The target is a NIPSNAP protein from Pseudomonadota, possibly a single domain of it. The site considered here is a helical face bordered by strands and loops, offering aromatic rings, small alanines and polar side chains.

Target sequence: MSNSLWIHYARPRPHWYRLSETERREKQARWDQLAKQAIQAGAARIGVYHIRGQHDFQTVELWHFPDAEAAFAHWANLTAAAYNEWFAFSNNIGLPLENSAYEHAGS

The starting design is a 78-residue minibinder: SRDPAGVRTARELAELLDRLFESPAFRRYSPGLRRNYRKYRADARRWARTGRPANPYMADFIRSMVEFLRLLLRRRQA

Predicted complex (target, then binder):
Amino acid sequence: MSNSLWIHYARPRPHWYRLSETERREKQARWDQLAKQAIQAGAARIGVYHIRGQHDFQTVELWHFPDAEAAFAHWANLTAAAYNEWFAFSNNIGLPLENSAYEHAGS
Amino acid sequence: SRDPAGVRTARELAELLDRLFESPAFRRYSPGLRRNYRKYRADARRWARTGRPANPYMADFIRSMVEFLRLLLRRRQA
Repeated sequence: MSNSLWIHYARPRPHWYRLSETERREKQARWDQLAKQAIQAGAARIGVYHIRGQHDFQTVELWHFPDAEAAFAHWANLTAAAYNEWFAFSNNIGLPLENSAYEHAGS
Repeated sequence: SRDPAGVRTARELAELLDRLFESPAFRRYSPGLRRNYRKYRADARRWARTGRPANPYMADFIRSMVEFLRLLLRRRQA
């Protein structure tokens, strides 16, 4: 199964709201296609959530990827499709804990 | 107007991408992904040369890319 967690926080930048609805749909469709391609290549999108916290992000996506390289490849593809120009973001990569007191296989 | 830390990051990114492009793993990447990484190297080189990023939204991405490339290119410790 997937060994890497990808946590992607996002918030639309102010100029996102100046686009027409048609323009926003076209951009979102392109990014949705990239998400489908990542899933076809072995990623799993656990969920997408509206989020609140001590930050300004609006949504969070949780994904498992086969490895960190796959997660970064997905982010690189999104950026090549200009995602970062329209959405503020924070990406976090989680890797399995090994030989720790909290390792679930040993508890 | 100058950002010395950003210039150093951009220079490091370009160097890490040079190493990635020379690796056997890079040859197995899809053509689209290779094209994206070449674009990032061009952007990083331009930033290092001009002192400014191509756009303000790439600065955080370039820093993230340096961290990931360090991970990918680092020899694993036994």

All structures and binding effects below are model predictions, and experiments might show otherwise. Every replacement is made in the binder, and each mutant is compared with the parent, the best design so far.

The first mutant combines T9->D in helix 1 with S64->Q in helix 4. Predicted affinity is essentially unchanged. Neither the starting design nor the mutant docks reliably, so there are no contacts to interpret, and the parent stays.

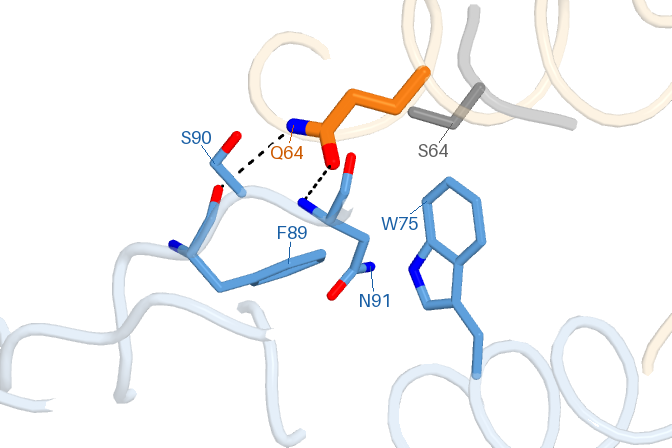
S64->Q near target W75, F89, S90 and N91, with the old side chain gray, the new one orange and target residues blue. In every panel, a dashed line is a polar contact in that particular model; the description keeps to bonds found in a majority of the models.

With Y57->L in a loop and S64->D, the predicted effect is negative. An aromatic ring is removed and a charge added, but the binder's placement remains too uncertain to say which matters.

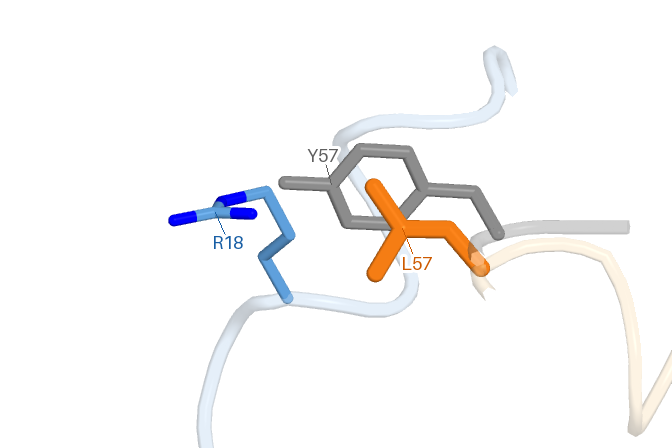
Y57->L near target R18, with the old binder laid onto the new pose.

Pairing L33->S in helix 3 with F68->W in helix 4 decreases predicted affinity. One side chain becomes small and polar, the other bulkier. Again, no dependable pose is available to explain the result.

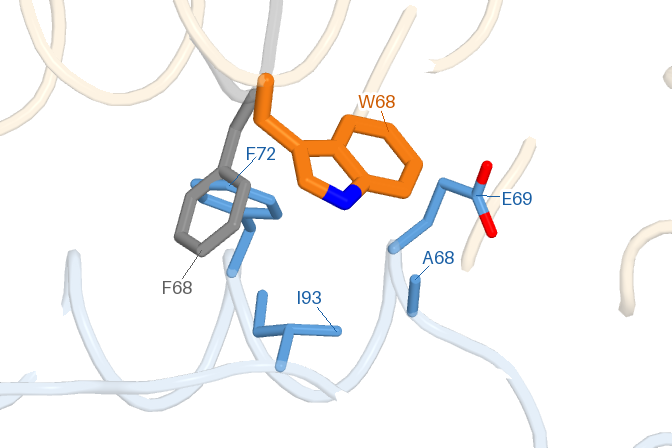
F68->W beside target A68, E69, F72 and I93.

Next come Y40->F in helix 3 and L72->I in helix 4, and the predicted effect is positive. The binder now has a credible pose. Its F40 rests against target A76 and A80, whose methyl groups plausibly suit a ring without a hydroxyl, while its I72 makes no consistent contact. The separate contributions are unknown, and both replacements pass into the new parent.

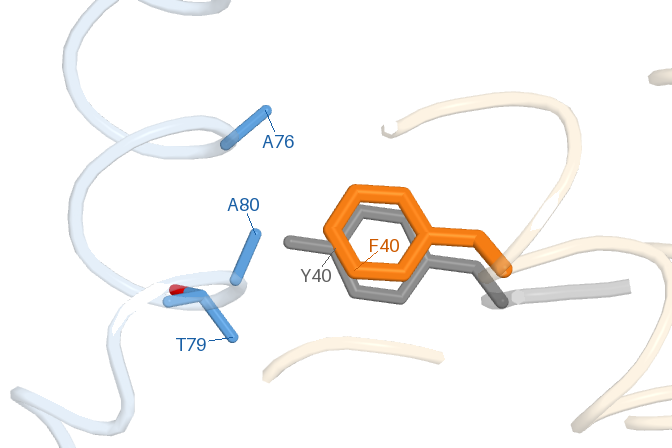
Y40->F with target A76, T79 and A80.

L17->F in helix 1, together with S64->Q, increases predicted affinity greatly. Binder L17 had no stable partner, whereas F17 reaches target F72. Q64 keeps the serine's contact with target W75, and its longer amide side chain hydrogen-bonds to target S90 and the backbone of N91. Binder F61, M65 and L71 also gain packing, against target N84, W75 and L95 respectively. Both replacements are carried forward. S64->Q made no evident difference alongside T9->D, so any benefit from it may depend on the surrounding sequence.

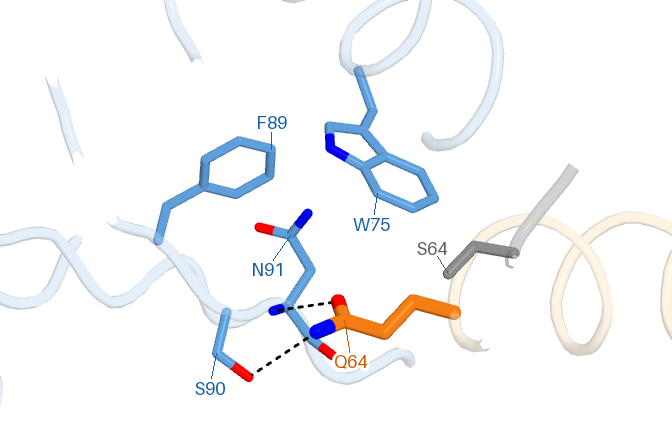
S64->Q with target W75, F89, S90 and N91.

For N36->A in helix 3 plus M58->V in helix 4, the predicted effect is strongly negative. Binder N36 hydrogen-bonds to target N77 and packs against A80, but alanine cannot make that bond and only grazes the surface. Position 58 loses a faint contact with target N84. Farther away, binder Q64 loses its bond to target S90, and binder R76 its salt bridge to target E69. Either replacement could be responsible.

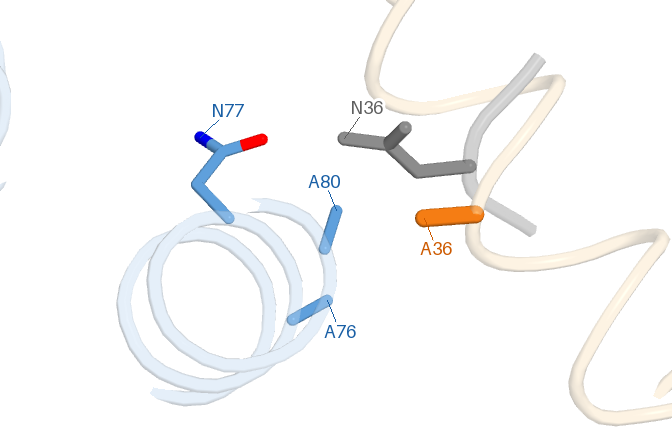
N36->A with target A76, N77 and A80.

L71->I alone, in helix 4, leaves predicted affinity about where it was. Leucine packs against target A68, I93 and L95, while isoleucine, branching closer to the backbone, only brushes them. The looser fit has no clear cost here, and the parent keeps leucine.

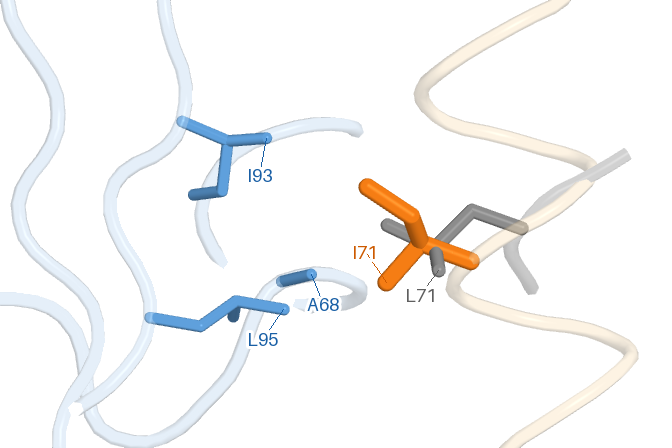
L71->I with target A68, I93 and L95.

When M58->V accompanies M65->Q, also in helix 4, predicted affinity decreases sharply. The contacts do not explain this. Position 58 still skims target N84, Q65 lies against target F72 and W75 as methionine did, and binder N55 even gains a hydrogen bond to target E85.

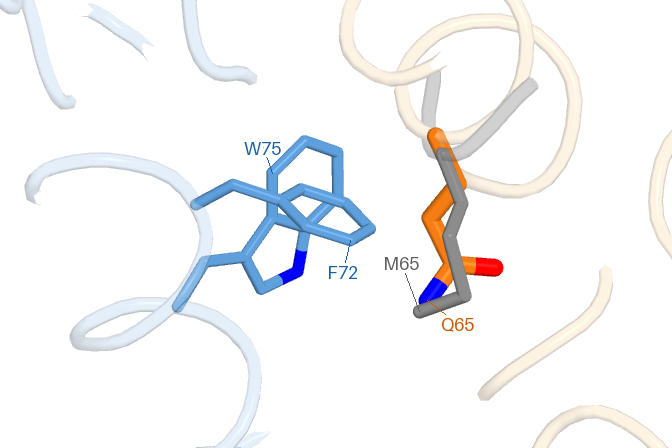
M65->Q with target F72 and W75.

M65->Q by itself has a negative predicted effect. Glutamine retains target F72 but loses W75, and a polar amide probably suits these rings less than methionine's flexible, nonpolar chain. Binder D60 picks up target F89, but binder F61 loses target N84, and binder Q64 loses target W75 and its bond to S90. The decrease is smaller than with M58->V included, which implicates the valine too.

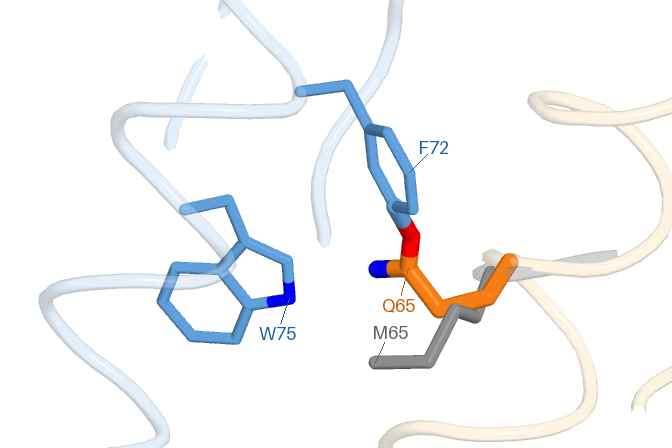
M65->Q on its own, beside target F72 and W75.

The mutant carrying Y57->F and F61->D, the latter in helix 4, shows decreased predicted affinity. Without its hydroxyl, residue 57 keeps target N84 and E85 but loses R13 and H15. Binder F61 covered target W75, T79, N84 and F89, whereas aspartate hydrogen-bonds to N84 and packs only against F89. The bond from binder Q64 to target S90 also goes. The new hydrogen bond apparently cannot offset these losses.

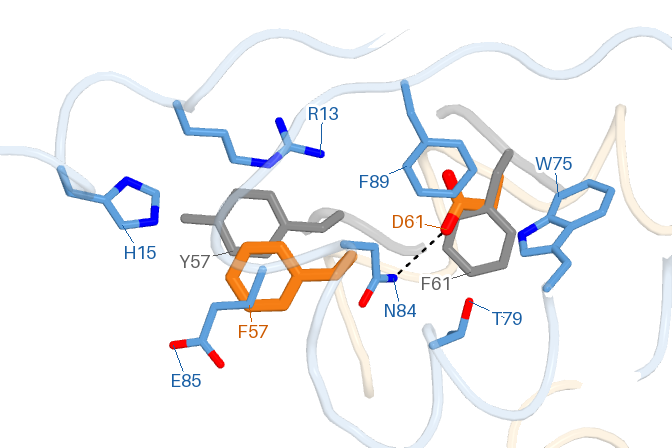
Y57->F and F61->D with target R13, H15, W75, T79, N84, E85 and F89.

Combining F40->N with L71->G gives a negative predicted effect. Binder F40 spread across target A76, T79 and A80, and asparagine trades that for a hydrogen bond to the A76 backbone. Glycine gives up the packing on target A68, I93 and L95 and may also weaken the helix. Binder Y37 and K39 gain contacts with target A73 and A80 respectively, but the lost nonpolar packing probably weighs more.

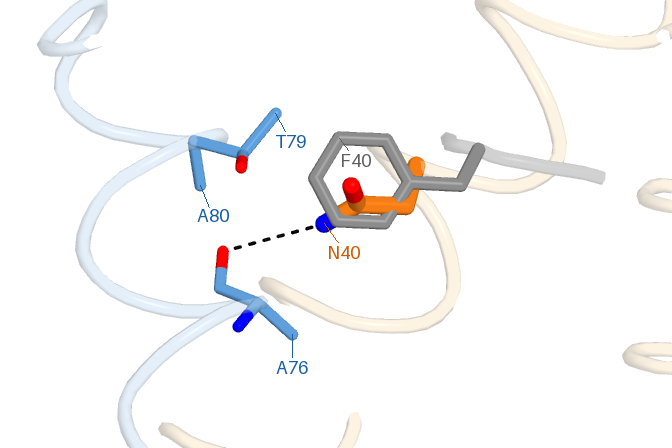
F40->N with target A76, T79 and A80.

Predicted affinity increases with F61->W alone. Tryptophan keeps target T79 and N84 but gives up W75 and F89, so broader packing is not the explanation. Nearby, binder Q64 gains a further hydrogen bond to target N91, suggesting that the larger ring may settle helix 4 in a more favorable position. This mutant becomes the parent.

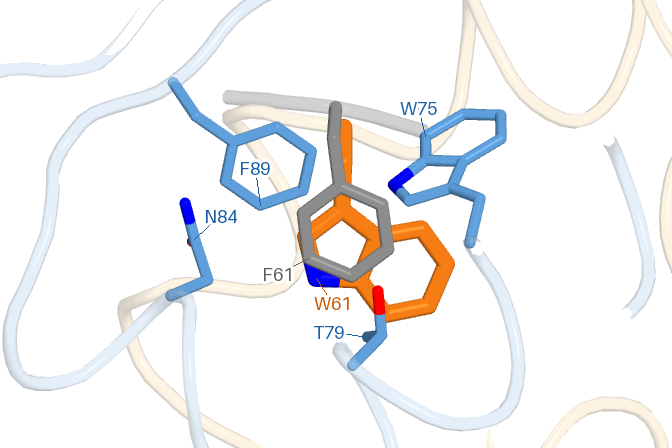
F61->W with target W75, T79, N84 and F89.

On this parent, M65->Q with L71->I decreases predicted affinity steeply. Q65 again loses target W75, and I71 meets target A68 and I93 only lightly, where leucine packed against I93 and L95. Binder Y57 loses target N84, binder F68 loses target A68, and binder Q64 no longer bonds to target S90. Loosening two points on one helix may cost more than loosening either, though the changed parent complicates the comparison.

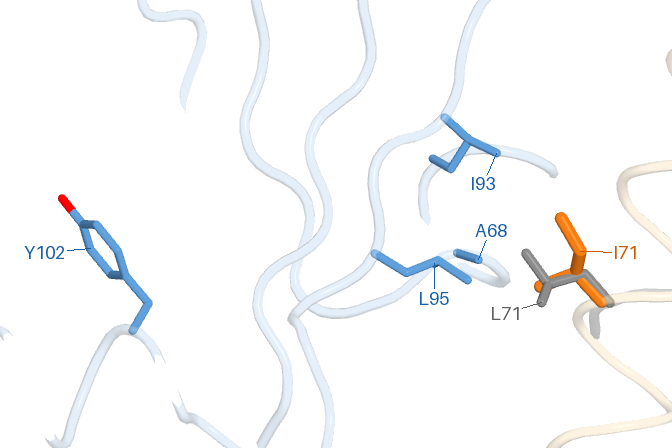
L71->I with target A68, I93, L95 and Y102.

The predicted effect of A25->S, in helix 2, is neutral. Both small side chains lie at the fringe of the interface, just grazing target E69, and the hydroxyl adds no bond to the target. Alanine stays.

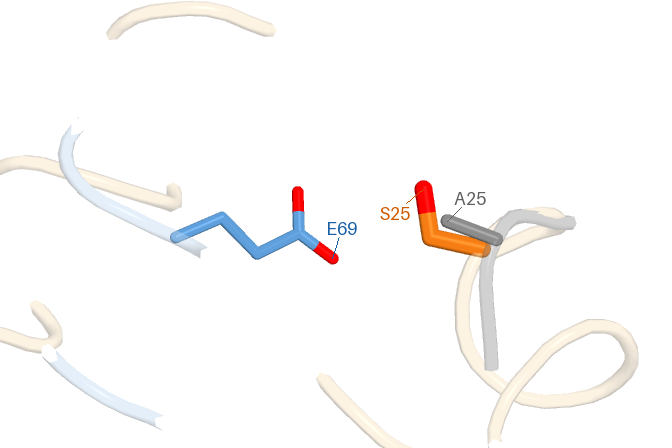
A25->S beside target E69.

L20->Y in helix 1 decreases predicted affinity. Leucine has no regular target contact, and tyrosine gains only a marginal one with target E69. Binder W61 picks up target F89, while binder Q64 loses its bond to target S90 and binder F68 loses target A68. The bulkier ring may disturb the binder's own packing and shift the interface indirectly.

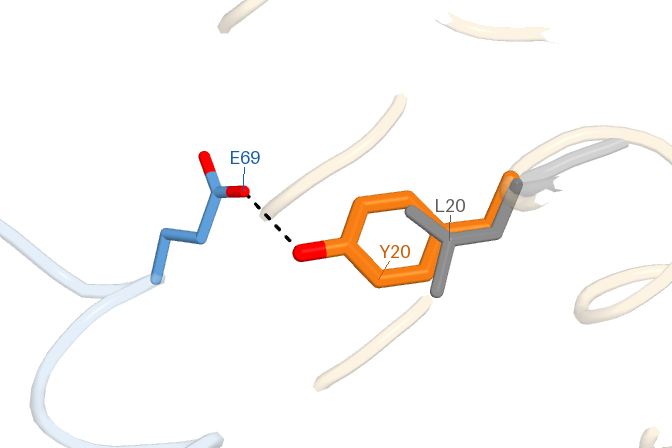
L20->Y beside target E69.

For L20->Y together with M58->V, the predicted effect is heavily negative. Y20 remains at the edge of target E69, and binder Y29 loses its hydrogen bond and packing there, while binder F40 loses target A80. New bonds from binder Y37 and Q64 to the target backbone do not compensate. Valine again deepens a loss, although neither residue at 58 holds a steady target contact. Its poorer helix-forming tendency is a possible cause.

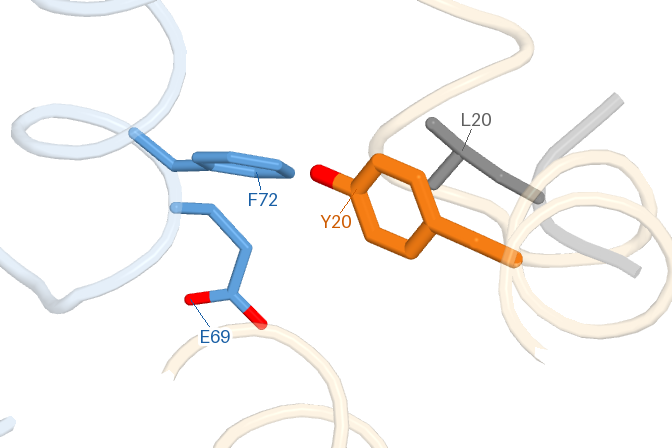
L20->Y with target E69 and F72.

L20->Y paired with L71->I brings a large decrease in predicted affinity. Y20 now packs against target E69, but binder Y29 loses its packing there, and I71 has only slight contact with target I93 and L95. Binder Q64 loses bonds to target S90 and N91, despite gains by binder Y37, Y57 and W61 elsewhere. The result is worse than L20->Y alone, so isoleucine, tolerated earlier, appears costly in this background.

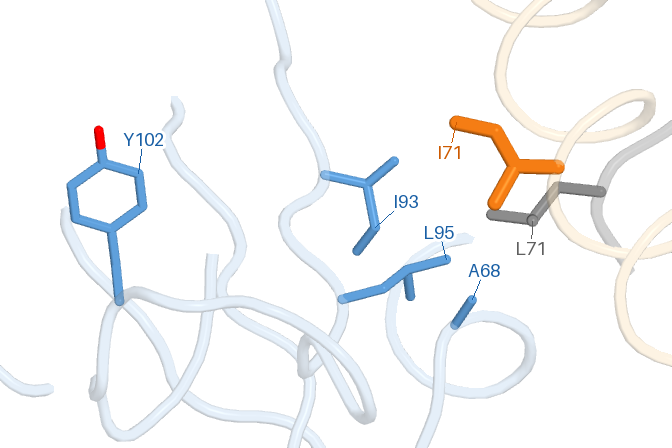
L71->I beside target A68, I93, L95 and Y102.

The best design overall is the F61->W mutant, which also carries L17->F, Y40->F, S64->Q and L72->I. Its modelled interface is confident, and its predicted affinity is far above that of the start.

Final sequence: SRDPAGVRTARELAELFDRLFESPAFRRYSPGLRRNYRKFRADARRWARTGRPANPYMADWIRQMVEFLRLILRRRQA

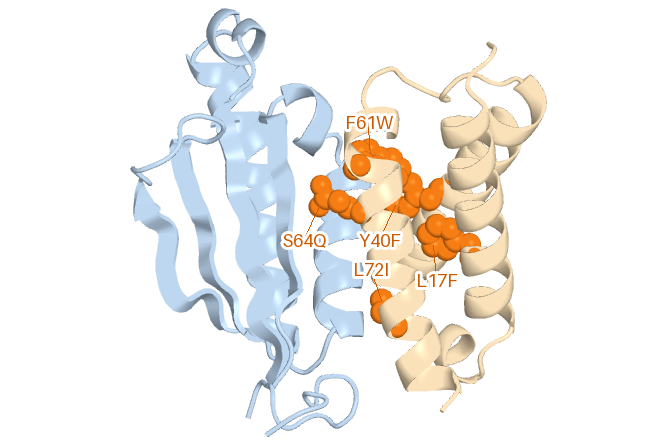
The final complex, with the target pale blue, the binder pale orange and side chains that differ from the start as orange spheres.

For this target, the predictions favor nonpolar cover over F72 and W75. Binder M65 and F68 meet both rings, while binder F17, Y37, L69 and I72 gather around target F72. They also favor phenylalanine at binder position 40 over target A76, T79 and A80, tryptophan at 61 against target T79 and N84, and leucine at 71 against target I93 and L95.

Polar partners surround this core in the favored design. Binder Q64 bonds to target S90 and N91, binder N36 to target N77, and binder Y29 and R76 to target E69. Binder Y57 and D60 meet target R13 by packing and a salt bridge respectively. Several of these positions are never varied alone, so their individual worth is less certain.

The predictions disfavor glutamine at binder position 65, tyrosine at 20, valine at 58, and isoleucine at 71 in an already weakened design. Mutants that trade the ring at 40 or 61 for a small polar side chain also fare worse, even with a new hydrogen bond, though each carries a second replacement.